The target was a VapC family toxin from a type II toxin-antitoxin system of Brevundimonas. Its site was a largely hydrophobic surface formed by helices, strands and loops, with charged residues around the edge.

Target sequence: MVNAYLDASVLYSVLIADTHSERVGAWLVDGPTVTFSLWTLTETSSALSHAQRTGRITAGERRGAEIEMDRLLDPTRPDAVIGPEDFLEARRLLERHTTLRAPDALHLAIAEREGWALATLDRGLAAAAEQQGVTLALP

Starting minibinder, 76 residues: KKRKIALQYLLKGLLKVKLFAKTSDESEREELYEEYDEFFDMIVAIAASDDDDDDDADEEMRRAFERFLERLKRVR

Computed backbone of the complex, before any changes:
Amino acid sequence: MVNAYLDASVLYSVLIADTHSERVGAWLVDGPTVTFSLWTLTETSSALSHAQRTGRITAGERRGAEIEMDRLLDPTRPDAVIGPEDFLEARRLLERHTTLRAPDALHLAIAEREGWALATLDRGLAAAAEQQGVTLALP
Amino acid sequence: KKRKIALQYLLKGLLKVKLFAKTSDESEREELYEEYDEFFDMIVAIAASDDDDDDDADEEMRRAFERFLERLKRVR
């Protein structure tokens, strides 16, 4: 019940210090317990690729972030197991929320199915979540 | 569940190291990450313990986190 599902925007700000990191850090101190999915990790790797391509981070910083994500998997194993119905629901969400992107729709489908609050820094995903009645965790 | 509690502390600790490292030189960064490695191992050990219930583990992890934060501040 007191779980917040993390999308890639939040996990990225944990791995790479950016303008959101202090806000995310303050939230983690007193926030609910958190979880993520393998999709969160996949999308975070995509964000790291983009940051590297655009010069925001070095190859070394990228490599470090990937190692850190891998280390988290061993002891904490994500609870959110993705199934076929998540993909079908993601398509329904995309029909309803026409500005939502497919990666975000899958995050929303997972959080919705589990009844988890959603923690995201993405305003478009947050707006769709509110319209779906999914509680937002990150203030 | 102890794994979820551990995740929260590992994420908090990692973020703290990243913020301290932003204003640190290379030697300080090495010490910060060494402190995180020790913290990481302690959290994993607490989470793996068969004898602790979830409340006891949370308290142990919190104490480990507080000690870790104190050690980070001393690196600077």

The binder's first helix ran across target V14, L28, V34 and L72, while its second lay beside target R71 and P75. All structures and binding effects were computed rather than measured. Each step was compared with the reference, the best design up to that point.

Step 1 made K18→Y in the first helix. The lysine had formed a salt bridge with target E68, rested against target L15 and hydrogen-bonded to that leucine's backbone. The predicted hold on the target was far looser. The variant could not be placed reliably, but losing a flexible, positive partner for E68 was a likely cause.

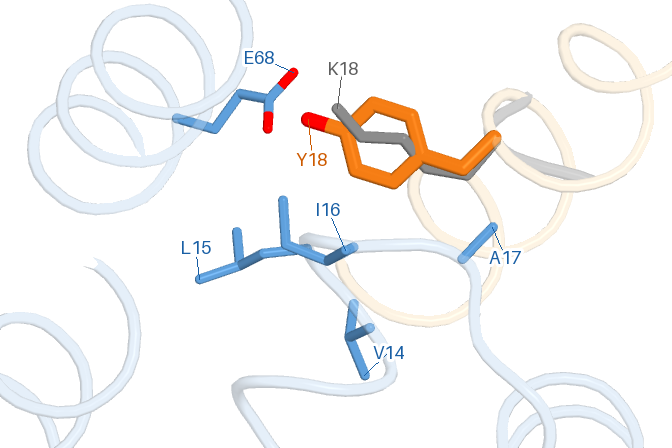
K18→Y overlaid on the earlier pose, with the old side chain gray, the new one orange and target residues, including L15 and E68, blue. The close-ups each come from a single predicted structure, whose polar contacts are dashed; a bond that most other predictions lack is treated as absent in the text.

Step 2 tried Q8→R, at a first-helix glutamine that had hydrogen-bonded to the backbone of target L28, G31 and P32. The model judged this a better binder, and it became the reference. The arginine lay against target G31, and binder K4 gained contact with target T33. A longer side chain may have suited this loop, though the contacts did not clearly explain the gain.

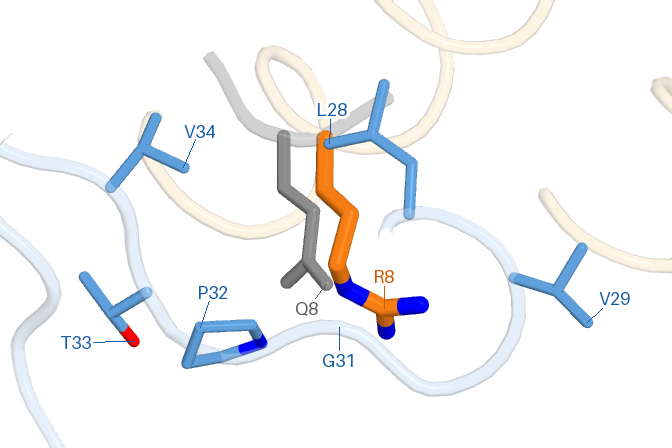
Q8→R beside target L28, G31, P32 and T33.

Step 3 combined K4→G, L14→Y and L15→Y along the first helix. Binder K4 had touched target T33, the V34 backbone and D79; binder L14 had met target E68; and binder L15 had covered target V14, S21, V24 and G25. The computed verdict was impaired binding. The glycine only grazed the target strand, Y14 reached target V14, L15 and E68, and Y15 kept target S21 and G25. Despite new contacts elsewhere, binder K18 lost its salt bridge, a plausible cost, although no single substitution could be blamed.

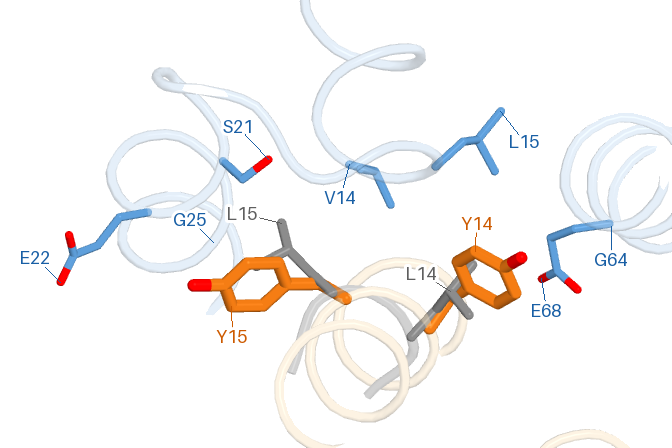
L14→Y and L15→Y near target V14, L15, S21, G25 and E68.

Step 4 reversed a charge with K4→E. The lysine had touched target T33, hydrogen-bonded to the V34 backbone and paired with D79. The modelled hold was neither clearly tighter nor looser, so the reference stayed. The glutamate sat near the like charge of target D79, while binder L7 picked up target T35. The salt bridge probably contributed little.

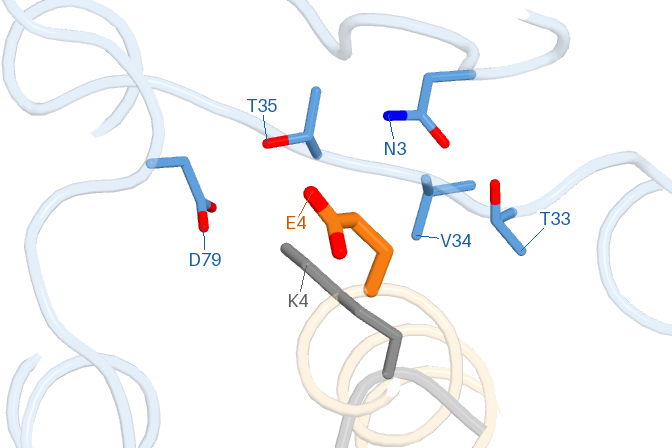
K4→E next to target T33, V34 and D79.

Step 5 took L14→Y alone, replacing the leucine that lay against target E68. The prediction was a much worse binder. The ring touched target L15, E68 and L72, and binder L11 took over from L10 against L72, but binder K18 lost its packing and hydrogen bond with target L15. The bulky tyrosine may have crowded this lysine, one helical turn away.

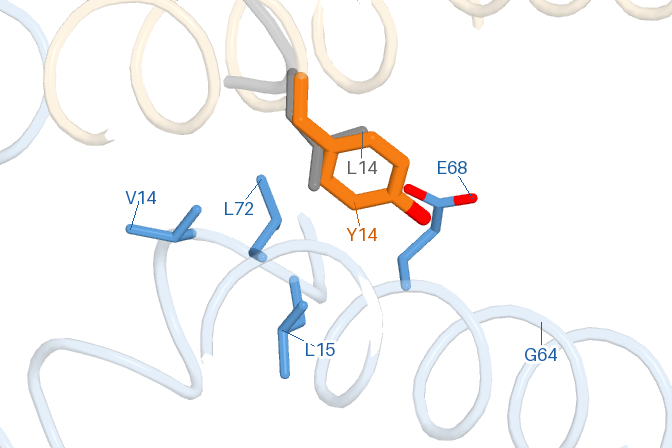
L14→Y among target L15, E68 and L72.

Step 6 made F40→D in the second helix, where the phenylalanine had leaned on target R71. With this substitution, binding was expected to suffer. The aspartate found no lasting partner and the binder shifted, losing contacts with target L15, G25 and D79. A broad ring apparently served better beside the arginine than a short side chain of opposite charge.

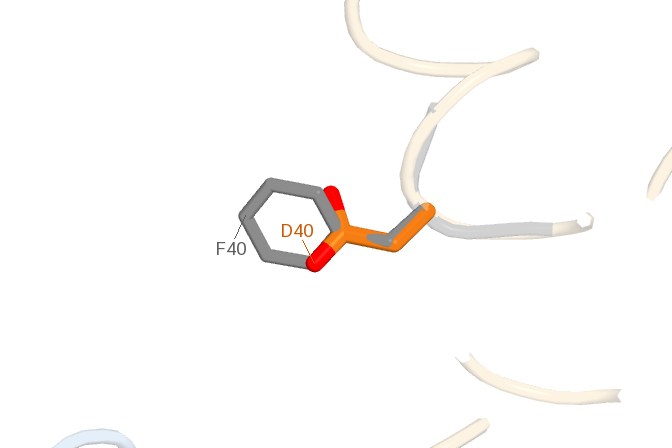
F40→D with the old binder overlaid on the new pose and no target residue near enough to draw.

Step 7 combined R3→K, L7→W and F40→M. In the binder's first helix, R3 had touched target R77 and L7 had nestled against target V34, L72 and L73, while F40 in the second had met target R71. The predicted hold was far looser, and no dependable pose emerged. Tryptophan may have been too large for the leucine's place, but its effect was not isolated.

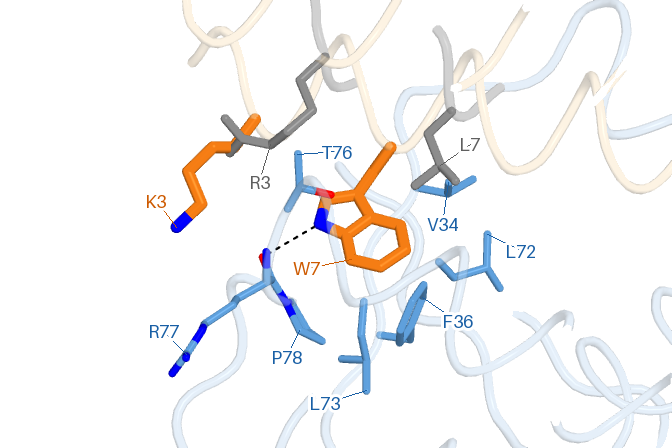
L7→W and R3→K near target V34, L72, L73 and R77.

Step 8 tried R3→Y, removing an arginine that lay against the similarly charged target R77. The model marked this as a far worse binder. The tyrosine made no consistent contact, and the binder adopted a different pose. Relieving the repulsion was evidently not enough; this end of the helix may have preferred a flexible, polar side chain.

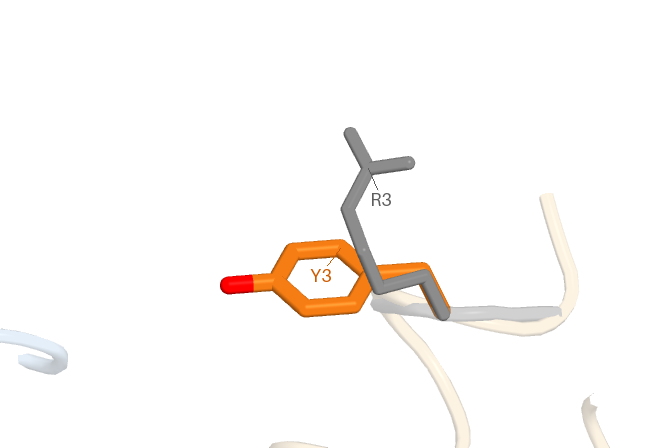
R3→Y with the old binder superimposed on the new pose and no target residue within drawing range.

Step 9 made L7→G, at the leucine seated against target V34, L72 and L73. The computed verdict was severe impairment, with no trustworthy placement of the binder. Glycine probably left this hydrophobic patch uncovered, and it also tends to destabilize helices.

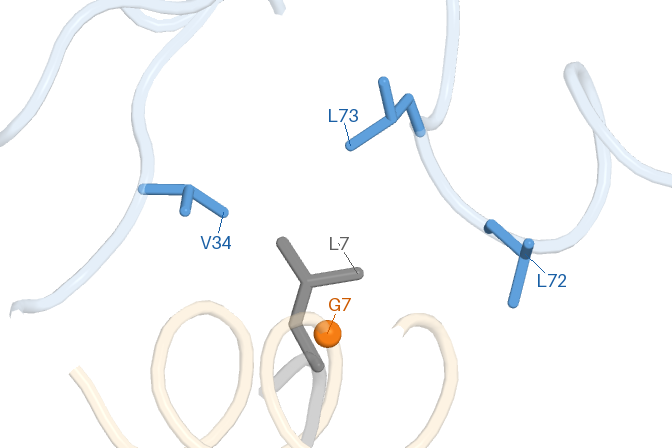
L7→G facing target V34, L72 and L73.

Step 10 introduced K12→E, where the first-helix lysine had rested on target L28 and V29. The predicted hold was tighter, and E12 joined R8 in the new reference. The glutamate kept the same partners, while binder L11 gained contact with target L72. Less positive charge on a lysine-rich helix may have helped it settle, but the local contacts offered no explanation.

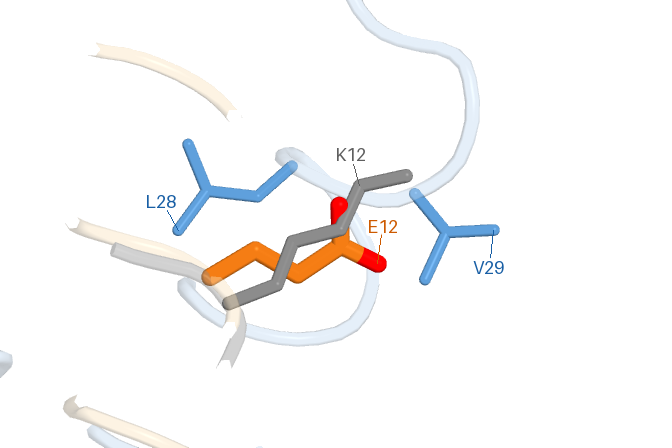
K12→E beside target L28 and V29.

Step 11 combined R3→E, L11→A and K18→M in the first helix. In this reference, binder R3 had hydrogen-bonded to the backbone of target P75 and touched T76, binder L11 had spanned target V14 and L72, and binder K18 had held target L15 and E68. The result was predicted to be a much worse binder, and its pose was uncertain. Reduced hydrophobic cover and the loss of the lysine's polar bonds were both plausible causes.

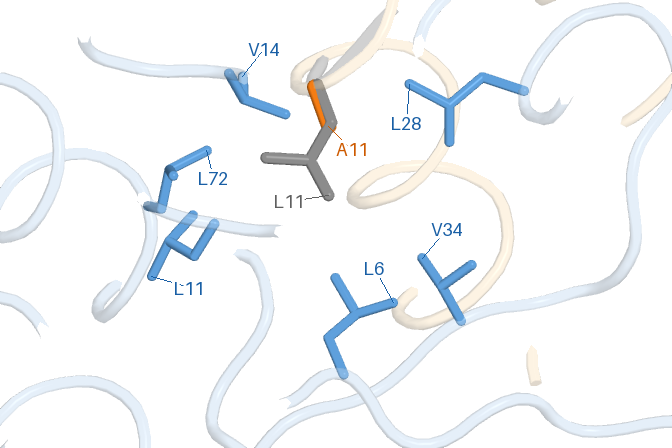
Binder L11→A overlaid on the earlier pose near target V14, L28, V34 and L72.

Step 12 grouped R3→V, L7→E and R8→L. Binder R3 had met target P75 and T76, L7 had covered target V34, T35, F36 and T76, and R8 had hydrogen-bonded to the backbone of target L28 and G31. With all three introduced, binding was expected to fall sharply. No reliable complex was obtained. A charge on the hydrophobic patch and the loss of hydrogen-bond donors could each have contributed.

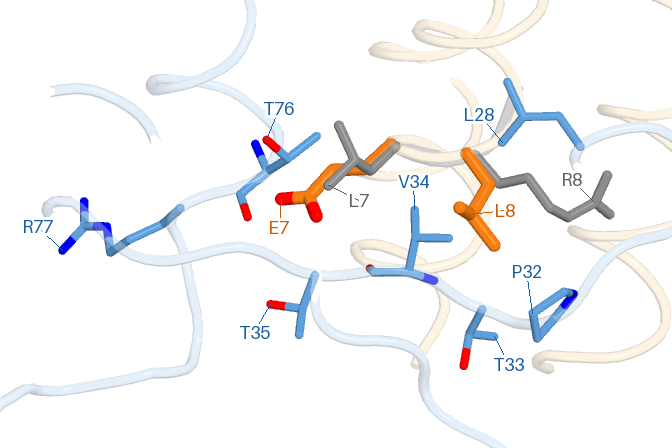
R8→L and L7→E overlaid on the earlier pose near target L28, V34, T35 and T76.

Step 13 applied L14→Y to the reference carrying E12, where the leucine touched target V14 and E68. The modelled hold was far looser. The tyrosine added target L15, and binder Y36 hydrogen-bonded to target E68, but binder K18 lost both its salt bridge and its backbone hydrogen bond. The new contacts apparently could not replace the lysine's.

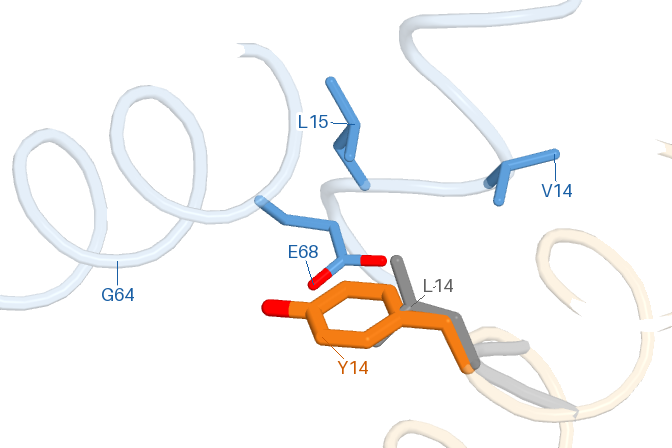
L14→Y against target V14, L15 and E68.

Step 14 combined R3→K, F40→Y and A47→L. Binder R3 had contacted target P75 and T76 close to R77, F40 had lain on target R71 and P75, and A47, further along the second helix, had lacked a stable partner. The prediction was a better binder, and all three entered the reference. K3 kept target T76 without the close approach to R77, Y40 retained the ring's contacts and hydrogen-bonded to the backbone of target R71, and L47 reached target P75. Binder L7 gained target L72, while binder K4 lost its salt bridge. Fuller coverage of the loop likely helped, though the credit could not be divided.

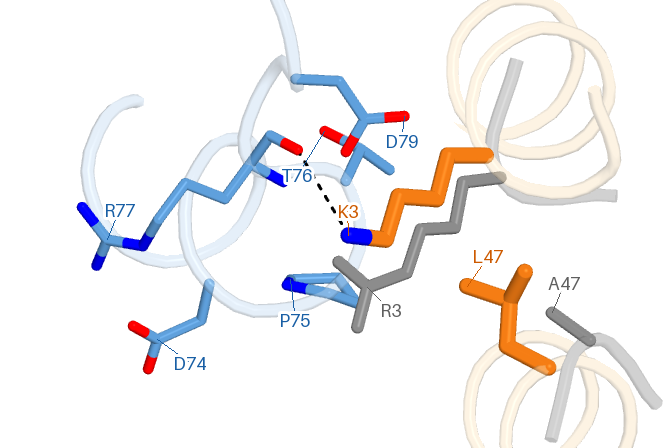
R3→K and A47→L around target P75, T76 and R77.

Step 15 tested binder L15→Y alone, at the leucine covering target V14, S21, V24 and G25. The computed verdict was essentially no change, and the leucine stayed. The tyrosine touched only target G25; binder L11 gained target L28, and binder L19 lost target E22. Small packing adjustments seemed to accommodate the ring without benefit.

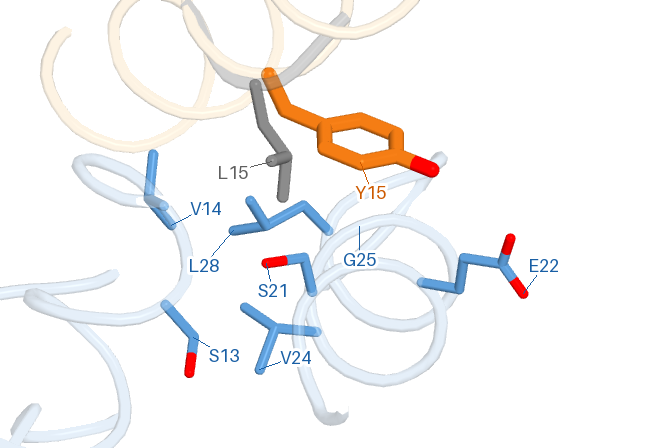
Binder L15→Y near target V14, S21, V24 and G25.

Step 16 placed L14→Y in the updated reference, whose leucine still met target V14 and E68. The predicted hold was far looser, and the model found no convincing pose. Disturbance of binder K18, seen in the earlier variants with this tyrosine, remained the likeliest reason.

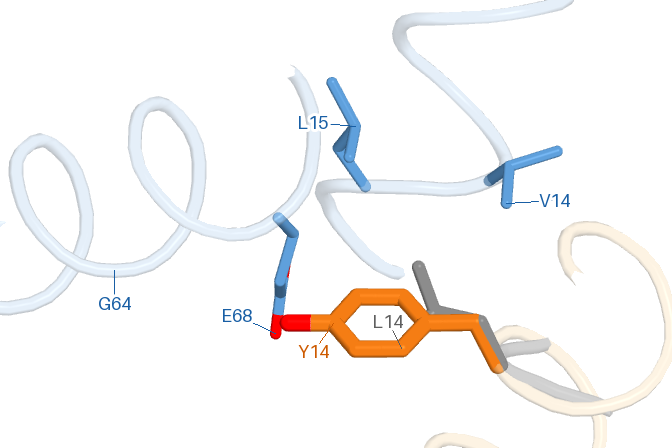
L14→Y overlaid on the earlier pose beside target V14, L15, G64 and E68.

The best design came from step 14 and carried R3→K, Q8→R, K12→E, F40→Y and A47→L. It was predicted to bind far better than the starting design, with a confidently modelled interface.

Final sequence: KKKKIALRYLLEGLLKVKLFAKTSDESEREELYEEYDEFYDMIVAILASDDDDDDDADEEMRRAFERFLERLKRVR

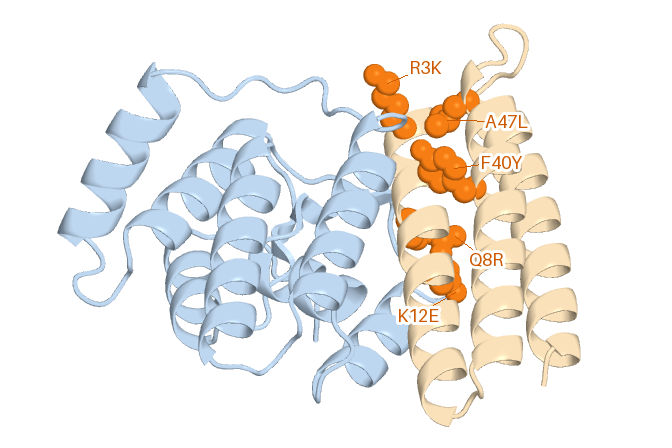
The whole final complex, with the target pale blue, the binder pale orange and side chains that differ from the start as orange spheres.

Overall, the predictions favored a first helix with leucines at binder positions 7, 11, 14 and 15 over the target's hydrophobic surface. Long, positive side chains flanked them: R8 to reach the backbone of target L28 and G31, and K18 to link target L15 and E68. Glutamate was preferred to lysine at binder position 12, while position 4 tolerated charge reversal and position 15 a tyrosine. Around target R71, P75 and T76, the favored combination was binder K3, an aromatic Y40 able to donate a hydrogen bond, and a hydrophobic L47. The predictions argued against tyrosine at binder positions 3, 14 and 18, glycine at 7 and aspartate at 40.